Target, a DUF1036 domain-containing protein from Nonomuraea fuscirosea: MTLWLANRTSSRVAAAITFADRSLCGGEGGDYHVRGWWNIDPGVRIQVDSRDLADVGRFWYSHGHSVTGETAPSGFQYACPPQRFDRCWLIWSSDGIPRFFKEHVVTGDDLTIDFTQAG

Starting minibinder: LTKLEKAKEAFLKWFLDLKAKVENAFENGNAKEAMRKPHSPPSEVFAMIQELSPEEKAEMEKEMKAYHKEFMKLVRRLRKKYQ

Backbone model:
């Protein structure tokens, strides 16, 4: 049971995810782990987590943007740095750009999050 | 008020409301729902921060880090109290 990100747009997508991680992030930022960036070419699908998602949590959050803007500008925001990051959720640095994260509920064996054209 | 003072006021208002909501959720047995997603300020607060000078952003970041530490202490205290 795994997590995949799929770029269904005509532009390269920079993607980030947020998910519950009490083992590494307990007491920090409300127990959440945030990771970016995956740069996904048009039409490409990548595996970003190989774990059993039921063991991690049912609620996963994704962000994607391209040169044309965010793929799904809805949900909560996190100020993401421009550089690759892999950290526990914190109230964010002065250089961060607020990015929308959309909720996904895991109901099956695998989850594929599709990035589609937004605007 | 200056842009920095307005941003601090908006962040503080949101933060106090967040603390009250989280405290109430733990008291009422709804801690899992309250902690279901990471907490972040609303978009209008982020917009205010984006308009600040680099020096003002650094001051705002210092304040936000202090509030984050306070929030972590609150959550740890609530988890002990309502285990």
């Amino acid at each position: 049971m795994t997590l995949w990100l799929a770029n269904r747009t005509s532009s390269r997508v920079a993607a980030a995810i947020t998910f519950a991680d009490r083992s590494l992030c307990g007491g920090e930022g409300g127990d959440y782990h945030v990771r970016g960036w995956w740069n996904i070419d048009p039409g490409v699908r990548i595996q970003v987590d190989s774990r059993d998602l039921a063991d991690v949590g049912r609620f996963w959050y994704s962000h994607g943007h391209s040169v044309t803007g965010e793929t799904a500008p809805s949900g909560f925001q996190y100020a993401c740095p421009p550089q690759r990051f892999d950290r526990c959720w914190l109230i964010w640095s002065s250089d961060g750009i607020p990015r929308f994260f959309k909720e996904h509920v895991v109901t099956g064996d695998d989850l594929t999050i599709d990035f589609t054209q937004a605007g | 008020l200056t842009k920095l003072e307005k941003a601090k006021e908006a962040f503080l208002k949101w933060f106090l409301d967040l603390k009250a909501k989280v405290e109430n959720a733990f008291e009422n047995g709804n801690a899992k729902e309250a902690m279901r997603k990471p907490h972040s300020p609303p978009s209008e607060v982020f917009a205010m921060i984006q308009e600040l000078s680099p020096e003002e952003k650094a001051e705002m970041e210092k304040e936000m880090k202090a509030y984050h530490k306070e929030f972590m202490k609150l959550v740890r205290r609530l988890r002990k109290k309502y285990q």

The binder's loop lies against the target's aromatic Tyr32, Phe59, Tyr61, Phe76 and Trp89. Its three helices reach the target's Trp89–Ser94 loop, the strand residues Ala79 and Pro98, and a glycine-rich stretch around Glu28. All structures and binding effects here, however believable, are computed predictions and not measurements.

## Position 35

The binder's Met35 hydrogen-bonds through its backbone to target Tyr32. What does glycine in its place do?

Predicted binding is about the same, so the starting design remains the running best. Gly35 only grazes target Asp31, while binder Lys37 takes over Arg36's salt bridge to target Glu103. The loop seems able to compensate by rearranging.

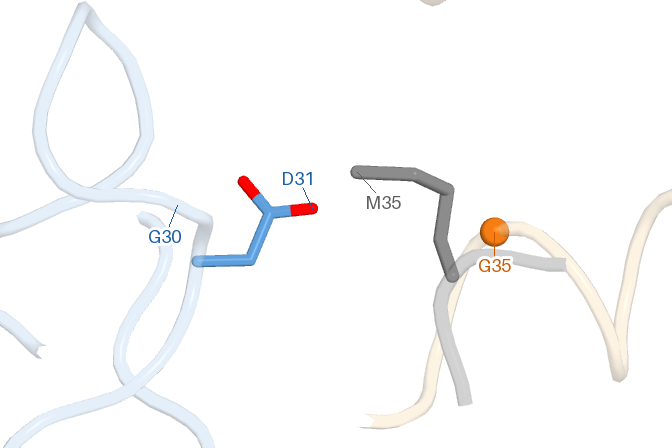
Glycine in place of Met35 near target Gly30 and Asp31, with the old side chain gray, the new one orange and target residues blue. Each close-up shows one of several predicted models, with close polar atoms joined by dashes; some don't hold up in repeat predictions, and the text doesn't count them.

## Positions 46, 50 and 68

Binder Phe46 rests on target Gln77, Ala79 and Pro98, Gln50 on Pro98, and His68 on Gly29, Leu90 and Ile91. What about tyrosine in place of Phe46, glutamate in place of Gln50 and phenylalanine in place of His68?

The predicted effect is neutral. Tyr46 loses Ala79, Glu50 keeps Pro98, and Phe68 retains only Leu90. New packing elsewhere, on target Trp92 and Leu90, may offset the losses.

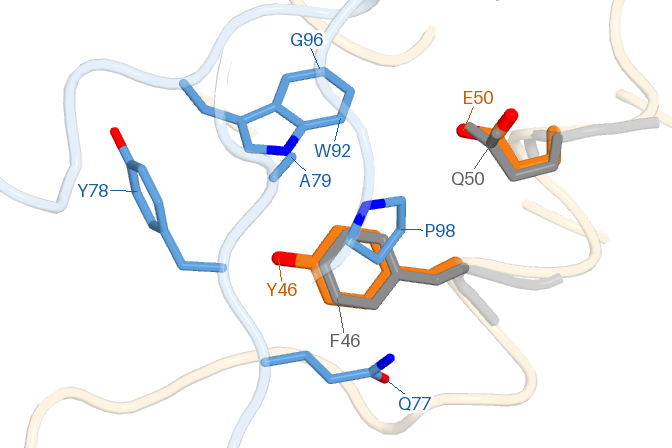
Tyrosine in place of Phe46 and glutamate in place of Gln50, with target Gln77, Ala79 and Pro98.

## Position 79

Binder Arg79 forms a salt bridge with target Asp31 but lies near the like-charged Arg22. How does phenylalanine in its place fare?

The replacement is predicted to weaken binding, and the mutant cannot be placed reliably on the target. Phenylalanine can form no salt bridge, which probably costs more than relieving the repulsion gains.

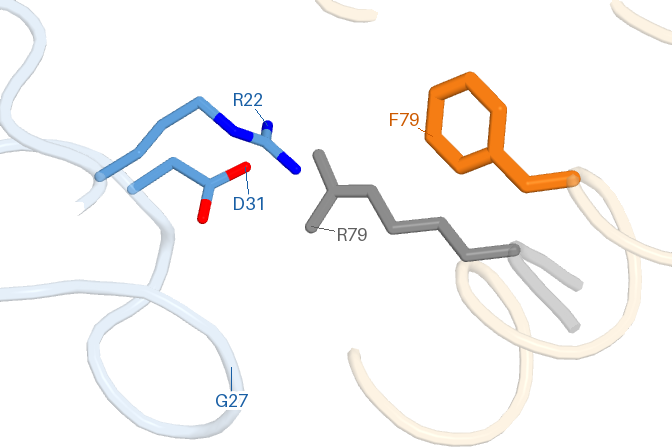
Phenylalanine in place of Arg79, with target Arg22, Gly27 and Asp31.

## Position 61

Binder Glu61 touches target Ser93 and Ser94, hydrogen-bonding to the latter's backbone and side chain. What follows from lysine in its place?

The predicted effect is negative, with no dependable binding arrangement. A carboxylate can accept hydrogen bonds from both a backbone amide and a hydroxyl; lysine's amino group is a donor and probably cannot stand in.

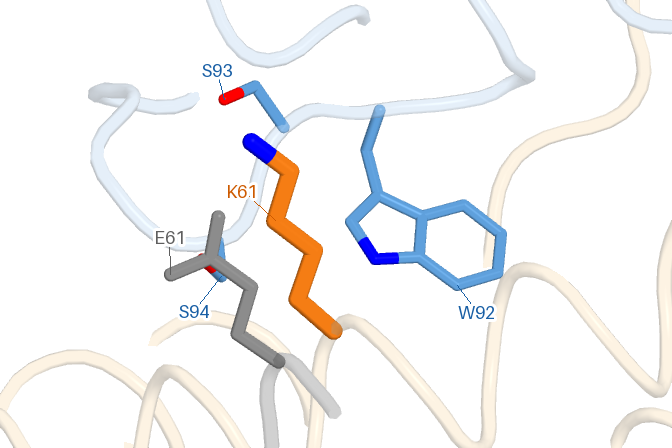
Lysine in place of Glu61, with target Trp92, Ser93 and Ser94.

## Positions 37 and 38

Binder Lys37 contacts target Tyr61 and Phe76, with a backbone hydrogen bond to Tyr32, while Pro38 lies against Tyr32, Phe76 and Trp89. What happens with glutamine in place of Lys37 and alanine in place of Pro38?

The pair is predicted to weaken binding and leaves the binder's position uncertain. Alanine offers less surface and rigidity than proline, a plausible cause, though glutamine may also contribute.

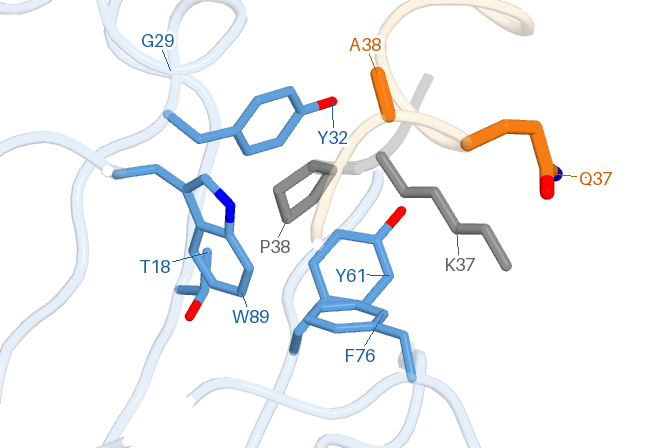
Glutamine in place of Lys37 and alanine in place of Pro38, overlaid on the earlier pose, with target Tyr32, Tyr61, Phe76 and Trp89.

## Position 76

Binder Arg76 just brushes target Gly27. Does histidine in its place matter?

The predicted effect is positive, and this mutant becomes the running best. His76 settles against Gly27 and hydrogen-bonds to the backbone of target Gly26 and Gly27. Glycines leave their backbone exposed, which may suit a compact polar ring.

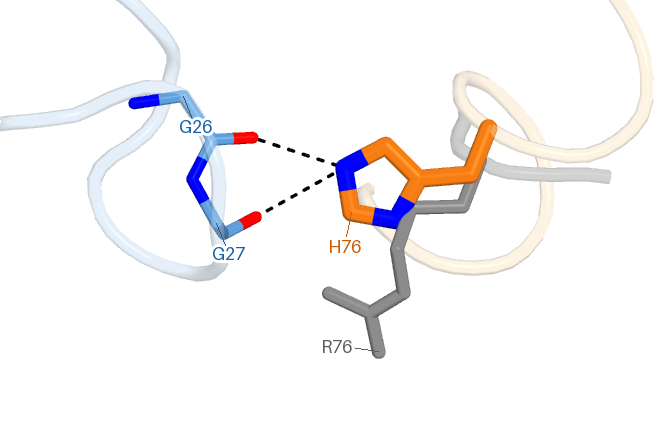
Histidine in place of Arg76, with target Gly26 and Gly27.

## Positions 61 and 72

Binder Glu61 now lies along target Trp92 to Ser94, bonded to Ser94's backbone, and Met72 contacts Glu28, Gly30 and Leu90. What of lysine in place of Glu61 with asparagine in place of Met72?

The predicted effect is strongly negative, and no trustworthy complex emerges. Lysine was already unfavorable alone; the shorter asparagine may add a loss of packing.

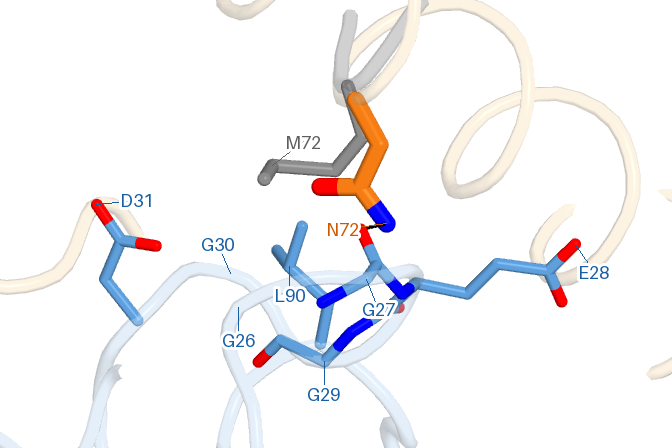
Asparagine in place of Met72, with target Glu28, Gly30 and Leu90.

## Positions 37, 61 and 72

Binder Glu61 and Met72 have those same partners, and Lys37 contacts target Tyr32 and Tyr61. Where do proline in place of Lys37, aspartate in place of Glu61 and arginine in place of Met72 lead?

Together they are predicted to strengthen binding, and all three enter the running best. Pro37 nestles against Tyr32, Tyr61 and Trp89, Asp61 hydrogen-bonds twice to Ser94, and Arg72 forms a salt bridge with Glu28. The binder also shifts, bringing its Phe11, Trp14 and Phe15 onto target Trp92. Each change could help, so none takes the credit alone.

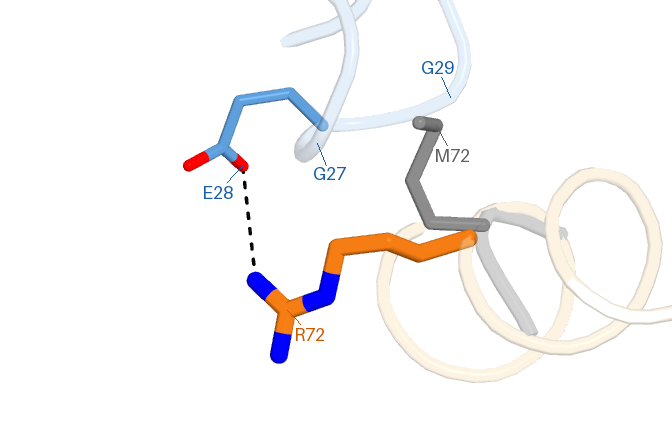
Arginine in place of Met72 near target Gly27, Glu28 and Gly29, with the old binder overlaid on the new pose.

## Positions 37 and 68

Binder Pro37 sits among those three aromatic rings, while His68 bonds to target Glu28's backbone and touches Leu90, Ile91 and Trp92. What comes of lysine in place of Pro37 and arginine in place of His68?

Predicted binding hardly changes, and the running best stands. Lys37 contacts Tyr61 and Phe76, its neighbors regain Tyr32, and Arg68 loses Glu28 but keeps the other three partners. Enough packing apparently survives.

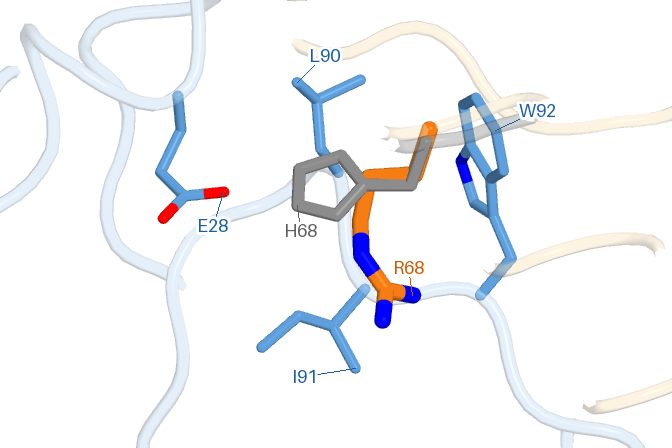
Arginine in place of His68, with target Glu28, Leu90, Ile91 and Trp92.

## Positions 36 and 50

Binder Arg36 leans on target Phe59 and forms a salt bridge with Glu103; Gln50 scarcely reaches Gly96 and Ile97. How do leucine in place of Arg36 and asparagine in place of Gln50 compare?

Their predicted effect is negative. Leu36 only skims Tyr32, Asn50 only skims Ser94, and binder Pro37 loses Tyr32 and Tyr61. Losing arginine's charge and reach is the likelier cause, though it is not isolated.

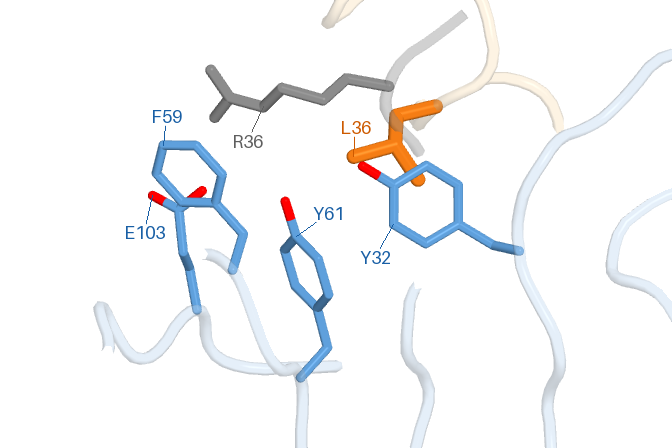
Leucine in place of Arg36, with target Tyr32, Phe59, Tyr61 and Glu103.

## Positions 46 and 76

Binder Phe46 covers target Ala79 and Pro98, and His76 no longer has a steady partner. What do tyrosine in place of Phe46 and arginine in place of His76 bring?

They are predicted to strengthen binding, and both join the running best. Tyr46 adds target Gly96, binder Pro41 gains a backbone hydrogen bond to Gln77, and Arg76 has no lasting contact. Tyrosine's extra reach may help in the shifted pose, although the earlier mutant carrying it showed no gain.

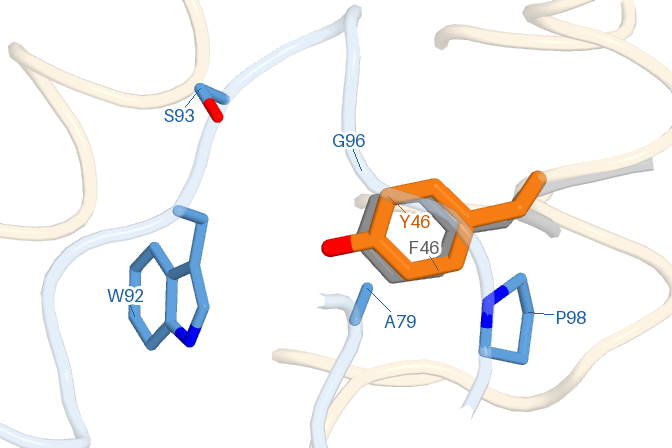
Tyrosine in place of Phe46, with target Ala79, Gly96 and Pro98.

## Positions 14 and 58

Binder Trp14 presses on target Trp92, while Ala58 has no regular partner. Do phenylalanine in place of Trp14 and lysine in place of Ala58 make a difference?

The predicted effect is negligible, and neither is retained here. Phe14 still meets Trp92, Lys58 finds no partner, and binder Pro41 loses its bond to target Gln77. The smaller ring seems sufficient.

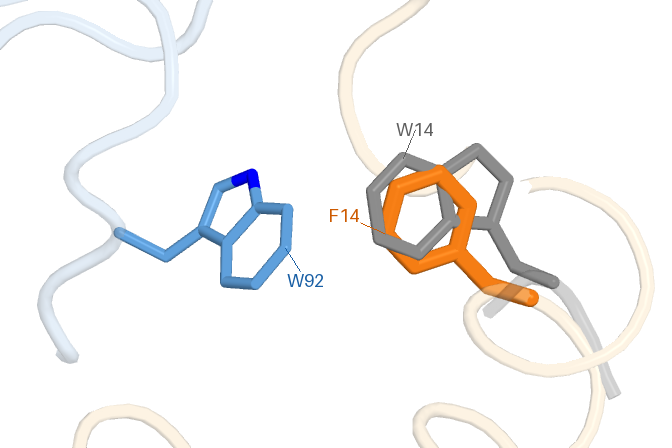
Phenylalanine in place of Trp14, with target Trp92.

## Positions 14 and 23

Binder Trp14 still meets target Trp92, and Glu23 makes no steady contact. What about phenylalanine in place of Trp14 with lysine in place of Glu23?

This predicted effect is positive, giving a new running best. Phe14 keeps Trp92, and Lys23 stays clear of the target. Binder Arg36, Pro38 and His68 gain some packing, while His68 loses its bond to target Glu28's backbone. The comparison with the previous mutant hints at position 23, but its contacts offer no explanation.

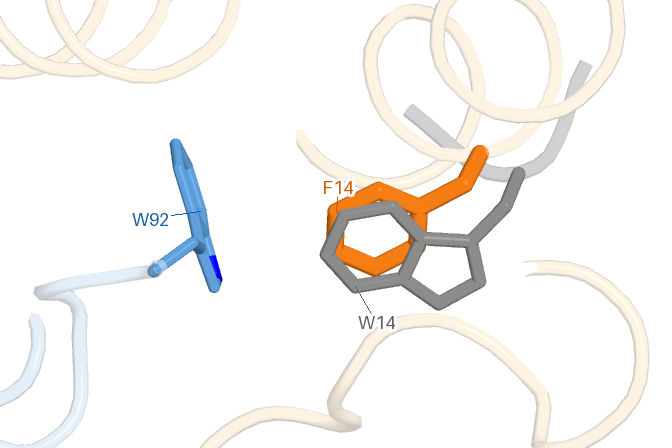
Phenylalanine in place of Trp14, beside target Trp92.

## Positions 15, 35 and 37

Binder Phe15 touches target Trp92, Met35's backbone bonds to Tyr32, and Pro37 contacts Tyr32, Tyr61, Phe76 and Trp89. What results from leucine in place of Phe15, arginine in place of Met35 and leucine in place of Pro37?

The combination is predicted to weaken binding greatly. Leu15 keeps Trp92 and Arg35 gains a salt bridge with Asp31, but Leu37 retains only Phe76. The loop's poorer fit among the rings probably outweighs the new charge pair.

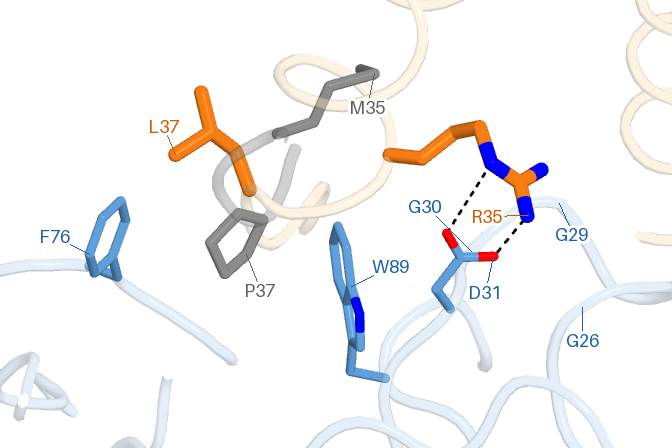
Arginine in place of Met35 and leucine in place of Pro37 near target Asp31, Phe76 and Trp89, with the old binder overlaid on the new pose.

## Positions 37, 57 and 76

Binder Pro37 has its four aromatic partners, Lys57 rests on target Ser94, and Arg76 grazes Gly27. How do valine in place of Pro37, serine in place of Lys57 and asparagine in place of Arg76 fare?

The predicted effect is sharply negative. Val37 keeps only Phe76, Ser57 hardly reaches Ser94, and Asn76 merely brushes Gly26 and Gly27. The echo of Leu37 suggests that branched side chains fit poorly here, though neither is tested alone.

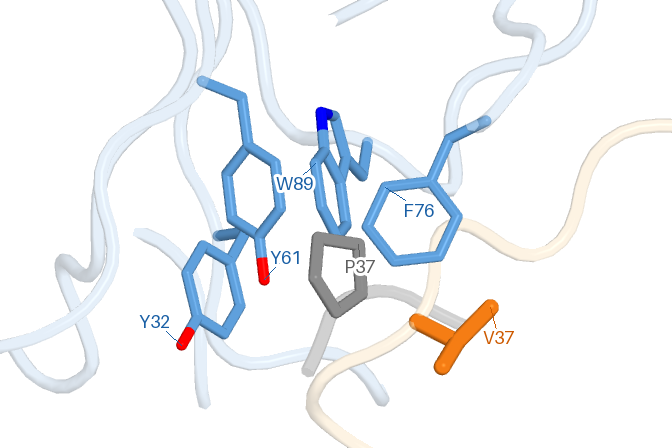
Valine in place of Pro37, with target Tyr32, Tyr61, Phe76 and Trp89.

## Positions 34, 57 and 67

Binder Lys57 contacts target Ser94, while Ala34 and Tyr67 lightly touch Phe59 and Trp92, respectively. What follows from asparagine in place of Ala34, tyrosine in place of Lys57 and leucine in place of Tyr67?

They are predicted to weaken binding substantially. Yet Tyr57 hydrogen-bonds to Ser94 and Asp95's backbone. Asn34 stays marginal, Leu67 has no steady partner, and binder Pro41 loses its bond to target Gln77. These contacts do not explain so large a drop.

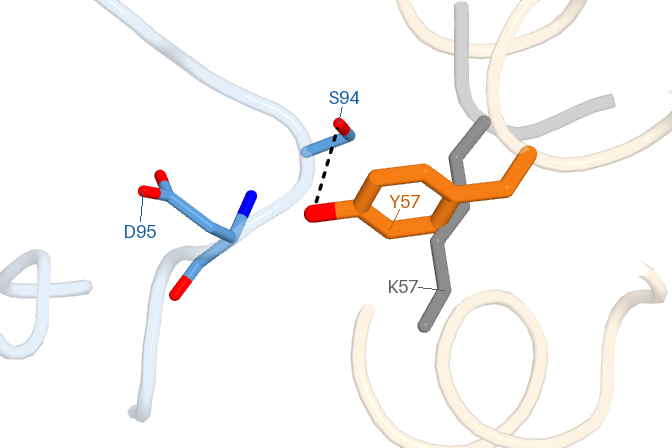
Tyrosine in place of Lys57, with target Ser94 and Asp95.

## What this target wants

The best design overall carries Phe14, Lys23, Pro37, Tyr46, Asp61 and Arg72, with Arg76 restored. It has a confidently modelled interface and is predicted to bind far better than the start.

Its sequence: LTKLEKAKEAFLKFFLDLKAKVKNAFENGNAKEAMRPPHSPPSEVYAMIQELSPEEKAEMDKEMKAYHKEFRKLVRRLRKKYQ

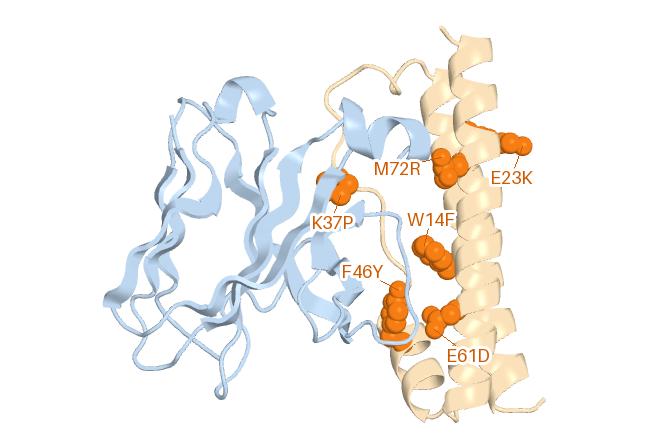
The final complex, with the target pale blue, the binder pale orange and side chains that differ from the start as orange spheres.

The predictions favor a binder loop fitted to the target's aromatic rings: Arg36 reaching Phe59 and Glu103, proline or lysine at 37, and proline at 38. They favor hydrophobic side chains at binder positions 11, 14, 15 and 18 around target Trp92, and an aromatic ring at 46 over Ala79 and Pro98.

Along the binder's third helix, they favor a carboxylate at 61 for target Ser94, Arg72 beside Glu28, and Arg79 paired with Asp31. Position 68 appears more tolerant, with histidine, phenylalanine and arginine all meeting target Leu90.

The clearest replacements to avoid are lysine at 61 and phenylalanine at 79. Leucine at 36 and leucine or valine at 37 are also suspect, though seen only in combinations. An added hydrogen bond or salt bridge does not by itself ensure better predicted binding.